# Side-chain changes in a helical minibinder against synaptonemal complex central element protein 3

Target sequence: MADSDPGERSYDNMLKMLSDLNKDLEKLLEEMEKISVQATWMAYDMVVMRTNPTLAESMRRLEDAFLNCKEEMEKNWQELLTETKRKQ

Starting binder sequence: SDDDDEEELNKKYKKLLEELKERLIEVVSRDLKKIDKKAEEIIEAIEENLDDEDAEELKEEFIRKNSRVVRALKEMAEAKLEVLDILIAAAS

Co-folded model of the target and the binder:
Amino acid sequence: MADSDPGERSYDNMLKMLSDLNKDLEKLLEEMEKISVQATWMAYDMVVMRTNPTLAESMRRLEDAFLNCKEEMEKNWQELLTETKRKQ
Amino acid sequence: SDDDDEEELNKKYKKLLEELKERLIEVVSRDLKKIDKKAEEIIEAIEENLDDEDAEELKEEFIRKNSRVVRALKEMAEAKLEVLDILIAAAS
């Protein structure tokens, strides 16, 4: 159980905290996506999807919001992790 | 196959959609609070473990990126709530 350099352990701990935050954000996105899948299946069973232009527009906006959120999470967190390592 | 069967199916779907809406609100509210608390802990770790110039730089970048992600999550949750409300109205 040899300890590493205290400064190096502190950087490793910060990187782990950032990784854990990113994992929690991904889990939240996955849970919201599961809700969307369930709602889509119910919309199909109700035949509402094909006959409601307001729903179609809202589903398009939802798809855009989802892709933007996924892009923000993947890009911004990867860049932040890289910058945190650079300051090490 | 008659009006009573179709009405019972609509009631079933309305109830399930309302439960999904409640679950979405609960997940978003609970998890965003947890994320905010972890973000505060990360800011404190940055301040404790880096000198003042490096800490200020990393802190500003983290706050900016985390705020953008949280805002995108809130906007997506709002879009999902809008879809659920439309479906609930259609099942009513």

The target was synaptonemal complex central element protein 3, and the 92-residue binder laid two helices along its long helical surface. The site was rich in methionine and leucine, including target M14, L21, L28, M32, M42 and L62, and was bordered by charged residues. All structures and effects on binding described here were computed, and none was measured at the bench.

Each mutant was made from and compared with the template, the best design up to that point. Residues belong to the binder unless labelled as the target's.

## The two ends of the interface

Y13L, in the first helix, was predicted to impair binding. The tyrosine had rested against target M42, D45 and M46 and hydrogen-bonded to the aspartate. The mutant could not be placed reliably on the target, so it is only an inference that leucine covered this patch less well than the aromatic ring.

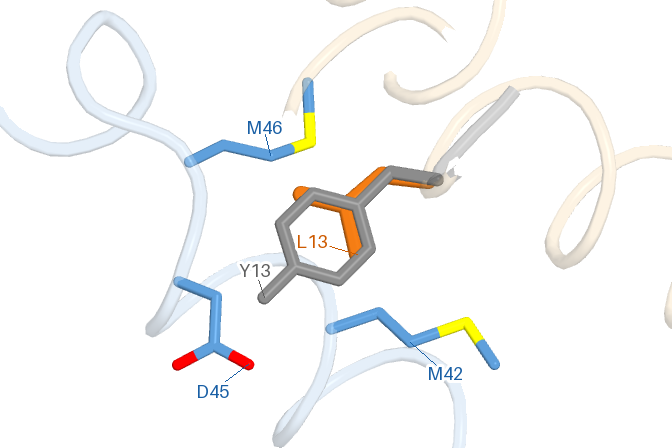
Y13L beside target M42, D45 and M46, with the old side chain in gray, the new one in orange and target residues in blue. These views use one predicted model apiece and draw its polar contacts as dashes; the discussion ignores those that don't recur across predictions.

E57W, in the second helix, was predicted to be tolerated, without gain. The glutamate had formed a salt bridge with target K87 but lay near the like charge of target E83. Tryptophan touched both, so the loss of an attraction may have been offset by the loss of a repulsion.

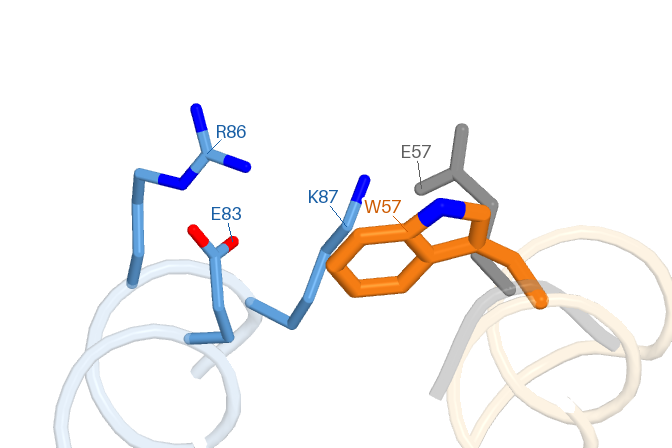
E57W with target E83, R86 and K87.

E82D with A90R was predicted to destabilize the complex. E82 had touched target S58 and paired with target R61, while A90 had only grazed target M46 and V48. A shorter acid might miss its partner, or arginine might crowd its neighbours, but the mutant gave no dependable structure in which to check either.

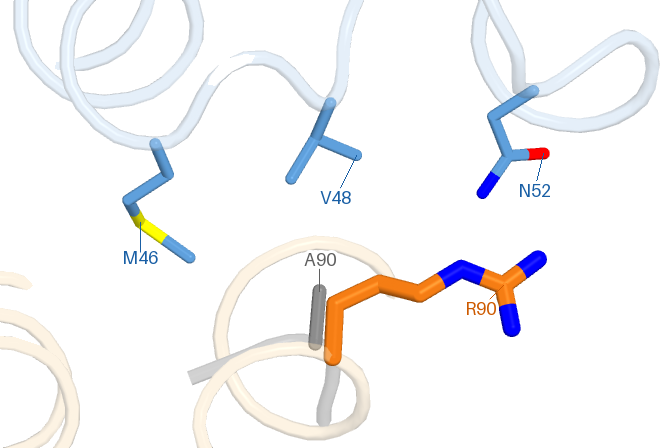
A90R with target M46, V48 and N52.

## The central groove and its flanks

K80L with Q86 in place of isoleucine (I86Q) was predicted to improve binding greatly, and this mutant became the template. K80 had hydrogen-bonded to target S36 and the backbone of target M32. Leucine gave up those bonds and nestled among target M32, I35, S36 and L62, plausibly avoiding the cost of burying a charge. I86 had leaned on target T54 and L55, whereas glutamine hydrogen-bonded to target S58 and the backbone of target L55. Either change, or both, could have produced the gain.

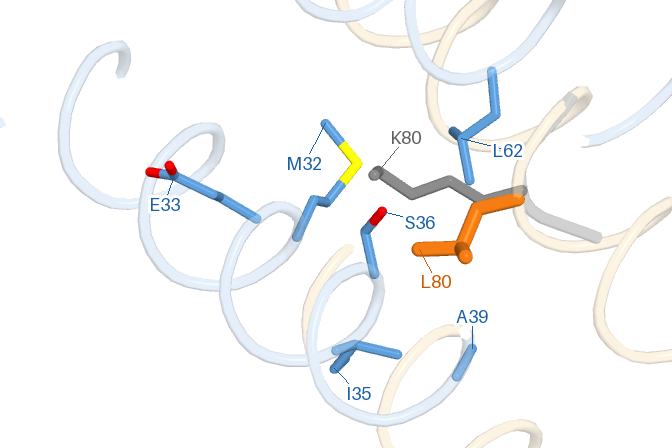
K80L among target M32, I35, S36 and L62.

V27H left predicted binding about the same. Histidine lay against target E31 as valine had, suggesting that this border position had room for a larger, more polar group but gained little from it.

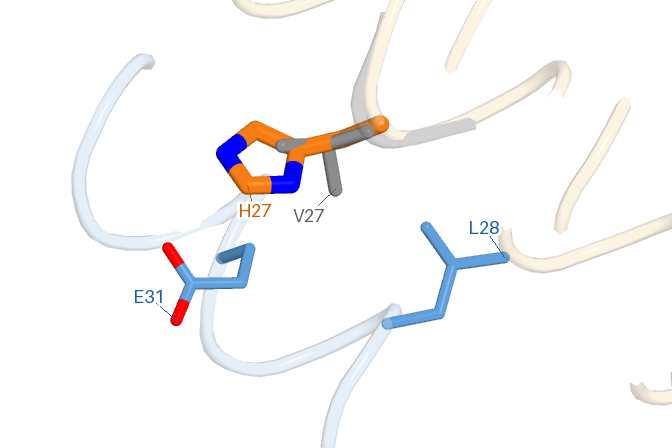
V27H with target L28 and E31.

I42R with L87Y was predicted to be severely damaging. I42 had sat among target M17, L18 and L21; arginine hydrogen-bonded to the backbone of target M17 but lost target L21. Tyrosine kept the contacts of L87 with target A39, A43 and L55, while exchanging target M46 for target T40 and M49. A charge in one nonpolar patch and extra bulk in the other were both plausible causes.

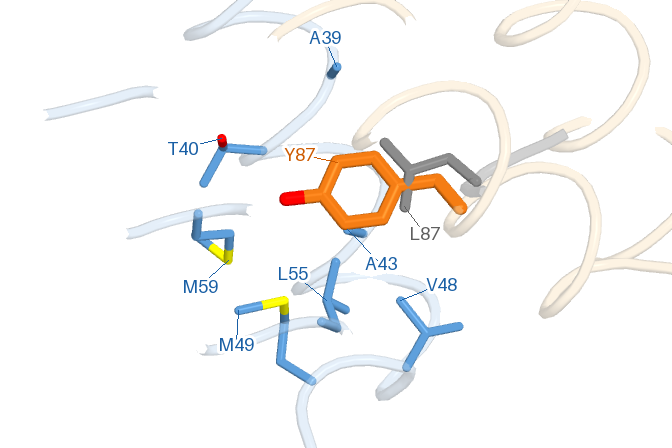
L87Y among target A39, T40, A43, M49 and L55.

D31N with L58V was predicted to be neutral. Asparagine stayed against target L28 and removed a negative charge near target E31. Valine kept the contact of L58 with target K87 and touched target L80 instead of target T84. The effects were presumably small or cancelled.

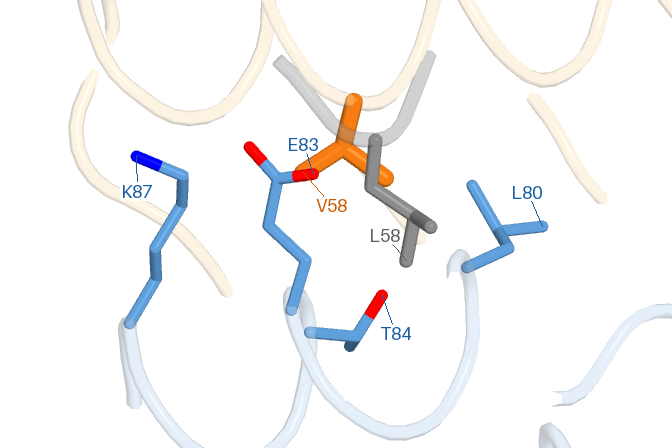
L58V with target L80, E83, T84 and K87.

L50I, in the loop between the helices, scored level with the template. The side chain shifted from target Y11 to target M14, apparently trading one hydrophobic contact for a comparable one.

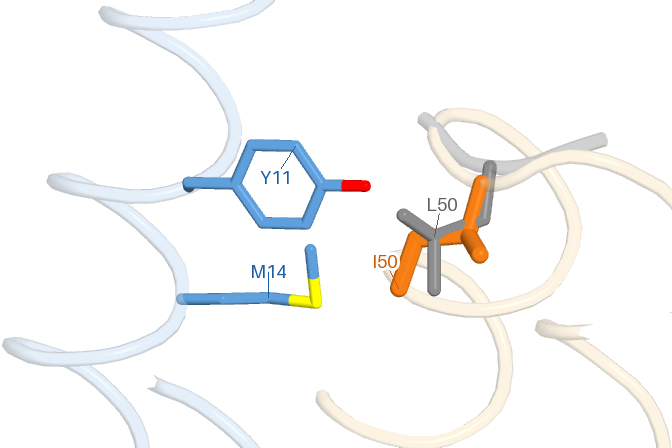
L50I with target Y11 and M14.

Q86D made little difference to predicted binding. Aspartate still touched target L55 and hydrogen-bonded to target S58, but lacked glutamine's bond to the backbone of target L55. That bond therefore appeared dispensable.

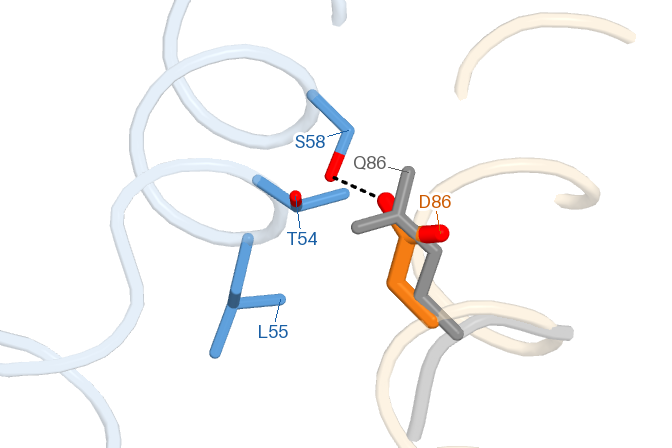
Q86D with target T54, L55 and S58.

M76F was predicted to be tolerated. Methionine had occupied a broad pocket formed by target L29, M32, L62, A65, F66 and C69. Phenylalanine retained these neighbours and also reached target E33 and S36, although touching this polar edge brought no evident benefit.

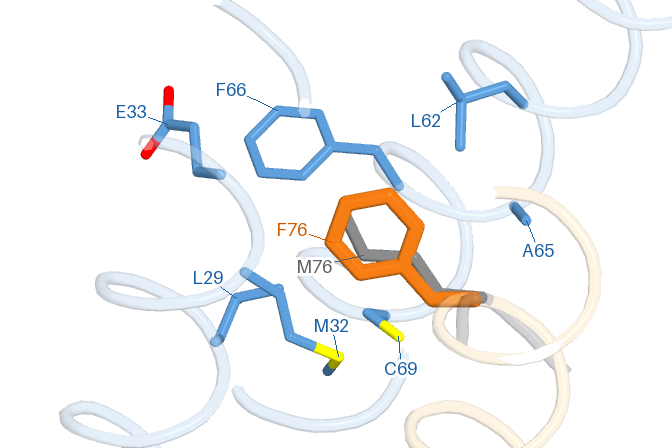
M76F among target L29, M32, E33, L62, A65, F66 and C69.

## The charged rim and the adjoining core

R30Y with I46M scored about the same as the template. R30 had paired with target E31 while lying near the positive target K27, and tyrosine made no lasting contact. Methionine settled against target M14, which I46 had only brushed, but N49 lost its contact there and its hydrogen bond to target S10. Gains and losses seemed to balance.

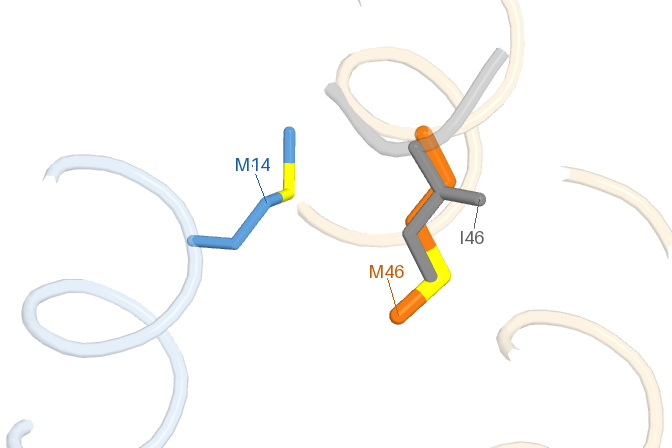
I46M beside target M14.

R68N had no appreciable effect on predicted binding. In this template the arginine only skimmed target E72 and N76, as did the asparagine, so there was probably little to lose.

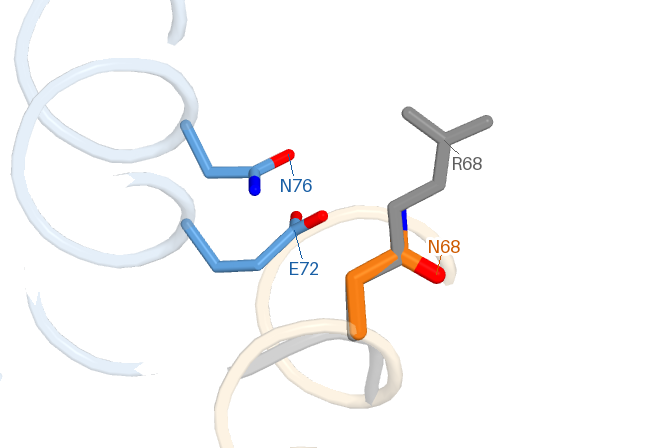
R68N with target E72 and N76.

With M76W and L80Q, predicted binding was weaker. Tryptophan stayed in the methionine's pocket but lost target L62 and gained target E33. Glutamine hydrogen-bonded to the backbone of target M32, yet gave up leucine's nonpolar contacts with target M32 and I35. This fitted a preference for a hydrophobic residue at position 80, though an oversized ring at 76 could also have been responsible.

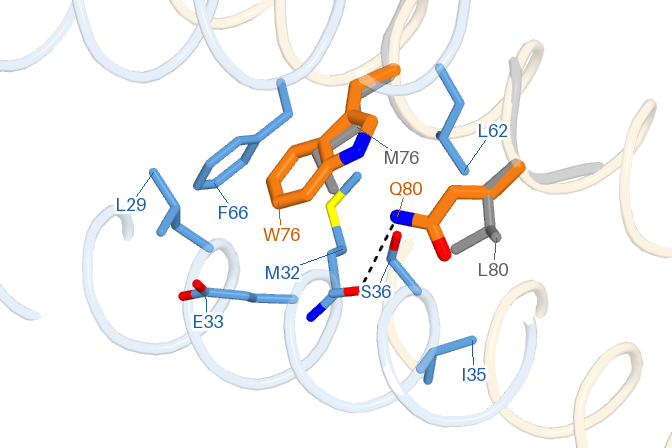
M76W and L80Q among target L29, M32, I35, S36, L62 and F66.

E61L was predicted to stabilize the complex and was carried into the template alongside K80L and I86Q. The glutamate had lain against target E83, another acid. Leucine kept that contact without the charge and also reached target L80. Relief of repulsion and added hydrophobic contact probably both contributed.

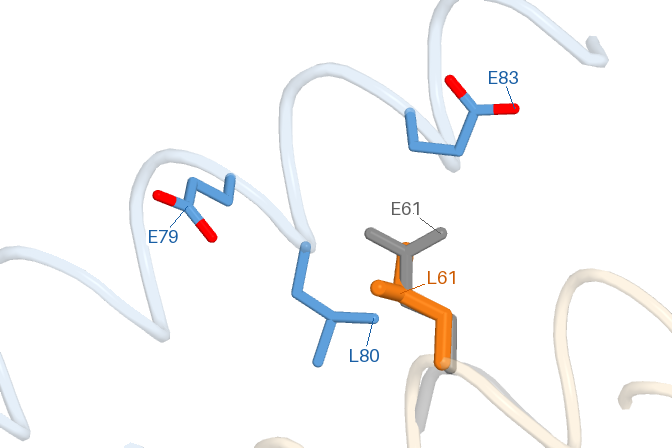
E61L with target E79, L80 and E83.

## The inner face of the second helix

M76I with Q86V scored below the new template. Isoleucine lost methionine's contacts with target L29 and L62. Valine still touched target L55 but could not make glutamine's hydrogen bonds to that residue's backbone or to target S58. Either loss might have mattered.

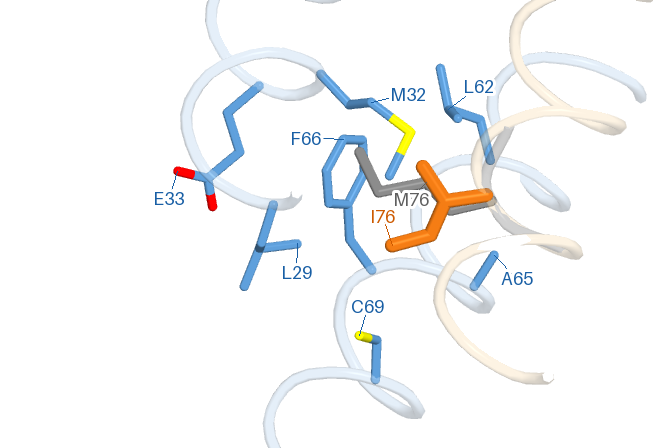
M76I among target L29, M32, L62, A65, F66 and C69.

M76V alone was predicted to be tolerated. Valine lost target L62 but kept the rest of the pocket, including target L29. That a small branched residue sufficed cast some suspicion on Q86V in the preceding mutant, although isoleucine at 76 was never tested alone.

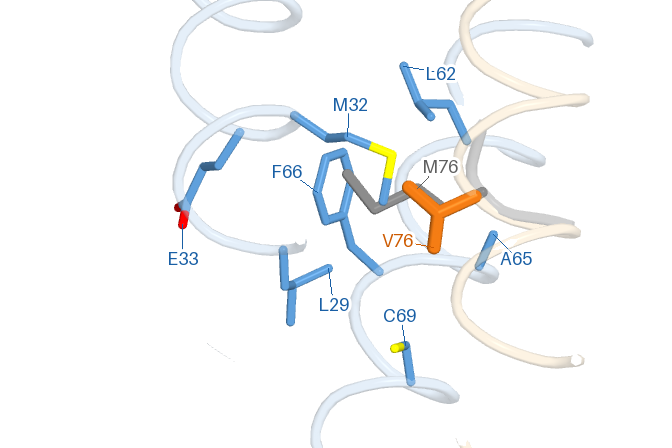
M76V among target L29, M32, L62, A65, F66 and C69.

L16R with V69N left predicted binding essentially unchanged. Arginine kept leucine's contact with target M42 and added a hydrogen bond to target Q38. V69 had touched target L25, E72, M73 and N76; asparagine lost target E72 but hydrogen-bonded to target N76. The new bonds may have compensated for the loss of hydrophobic character.

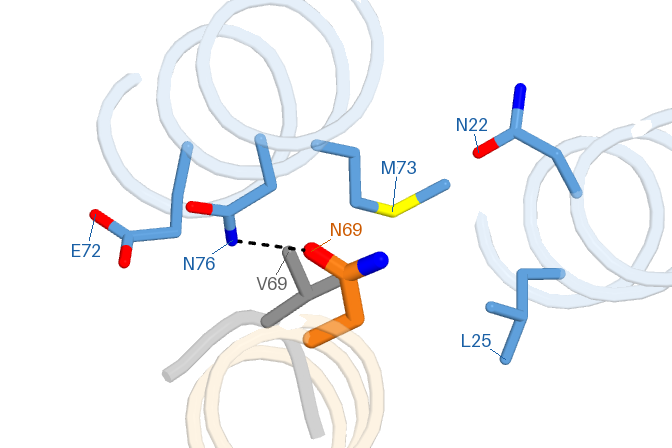
V69N with target L25, E72, M73 and N76.

V69P was predicted to impair binding severely. Proline retained target L25 and M73 but lost target E72 and N76, and the distant N49 parted from target Y11 and M14. Since asparagine had been accepted here, the likely cause lay in the backbone: proline lacks the amide hydrogen needed for helical hydrogen bonding and may have distorted the second helix.

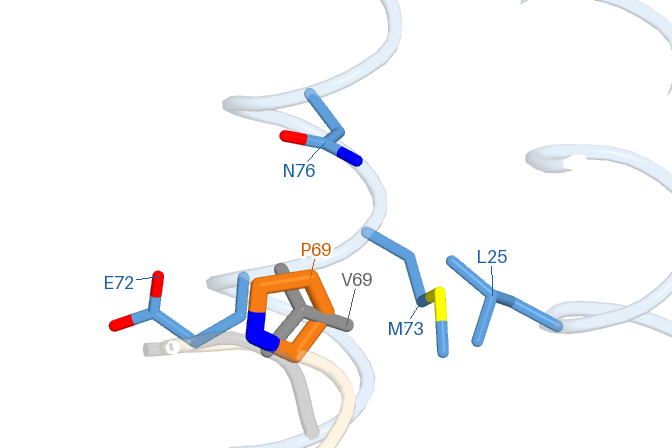
V69P with target L25, E72, M73 and N76.

## The interface as a whole

The best design carried E61L, K80L and I86Q. Its predicted binding was far stronger than that of the starting design, and its interface was modelled with confidence.

Final binder sequence: SDDDDEEELNKKYKKLLEELKERLIEVVSRDLKKIDKKAEEIIEAIEENLDDEDAEELKELFIRKNSRVVRALKEMAEALLEVLDQLIAAAS

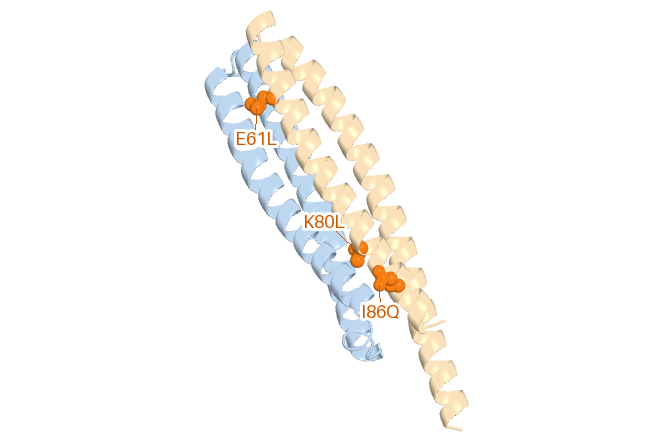
The final complex, with the target in pale blue, the binder in pale orange and side chains that differ from the start as orange spheres.

The predictions favored two unbroken helices presenting a long nonpolar face. Y13, L17, L20, I35 and I42 carried much of that face on the first helix, and F62, V69, L73, M76, V83 and L87 on the second, though many were never varied. Tyrosine was preferred to leucine at 13, and leucine to an acid at 61, opposite target E83. On the evidence of paired changes, the predictions also favored leucine at 80 and a polar residue at 86 able to hydrogen-bond to target S58. Position 76 accepted methionine, phenylalanine or valine, while the changes tried at peripheral positions 27, 50, 57 and 68 mattered little.

The clearest thing to avoid was proline within the helix at 69. Arginine at 42 combined with tyrosine at 87 was also strongly disfavored, and aspartate at 82 with arginine at 90 less so. The safer choices in these predictions were thus aliphatic side chains at 42 and 87, a glutamate at 82 reaching target R61, and a small residue at 90.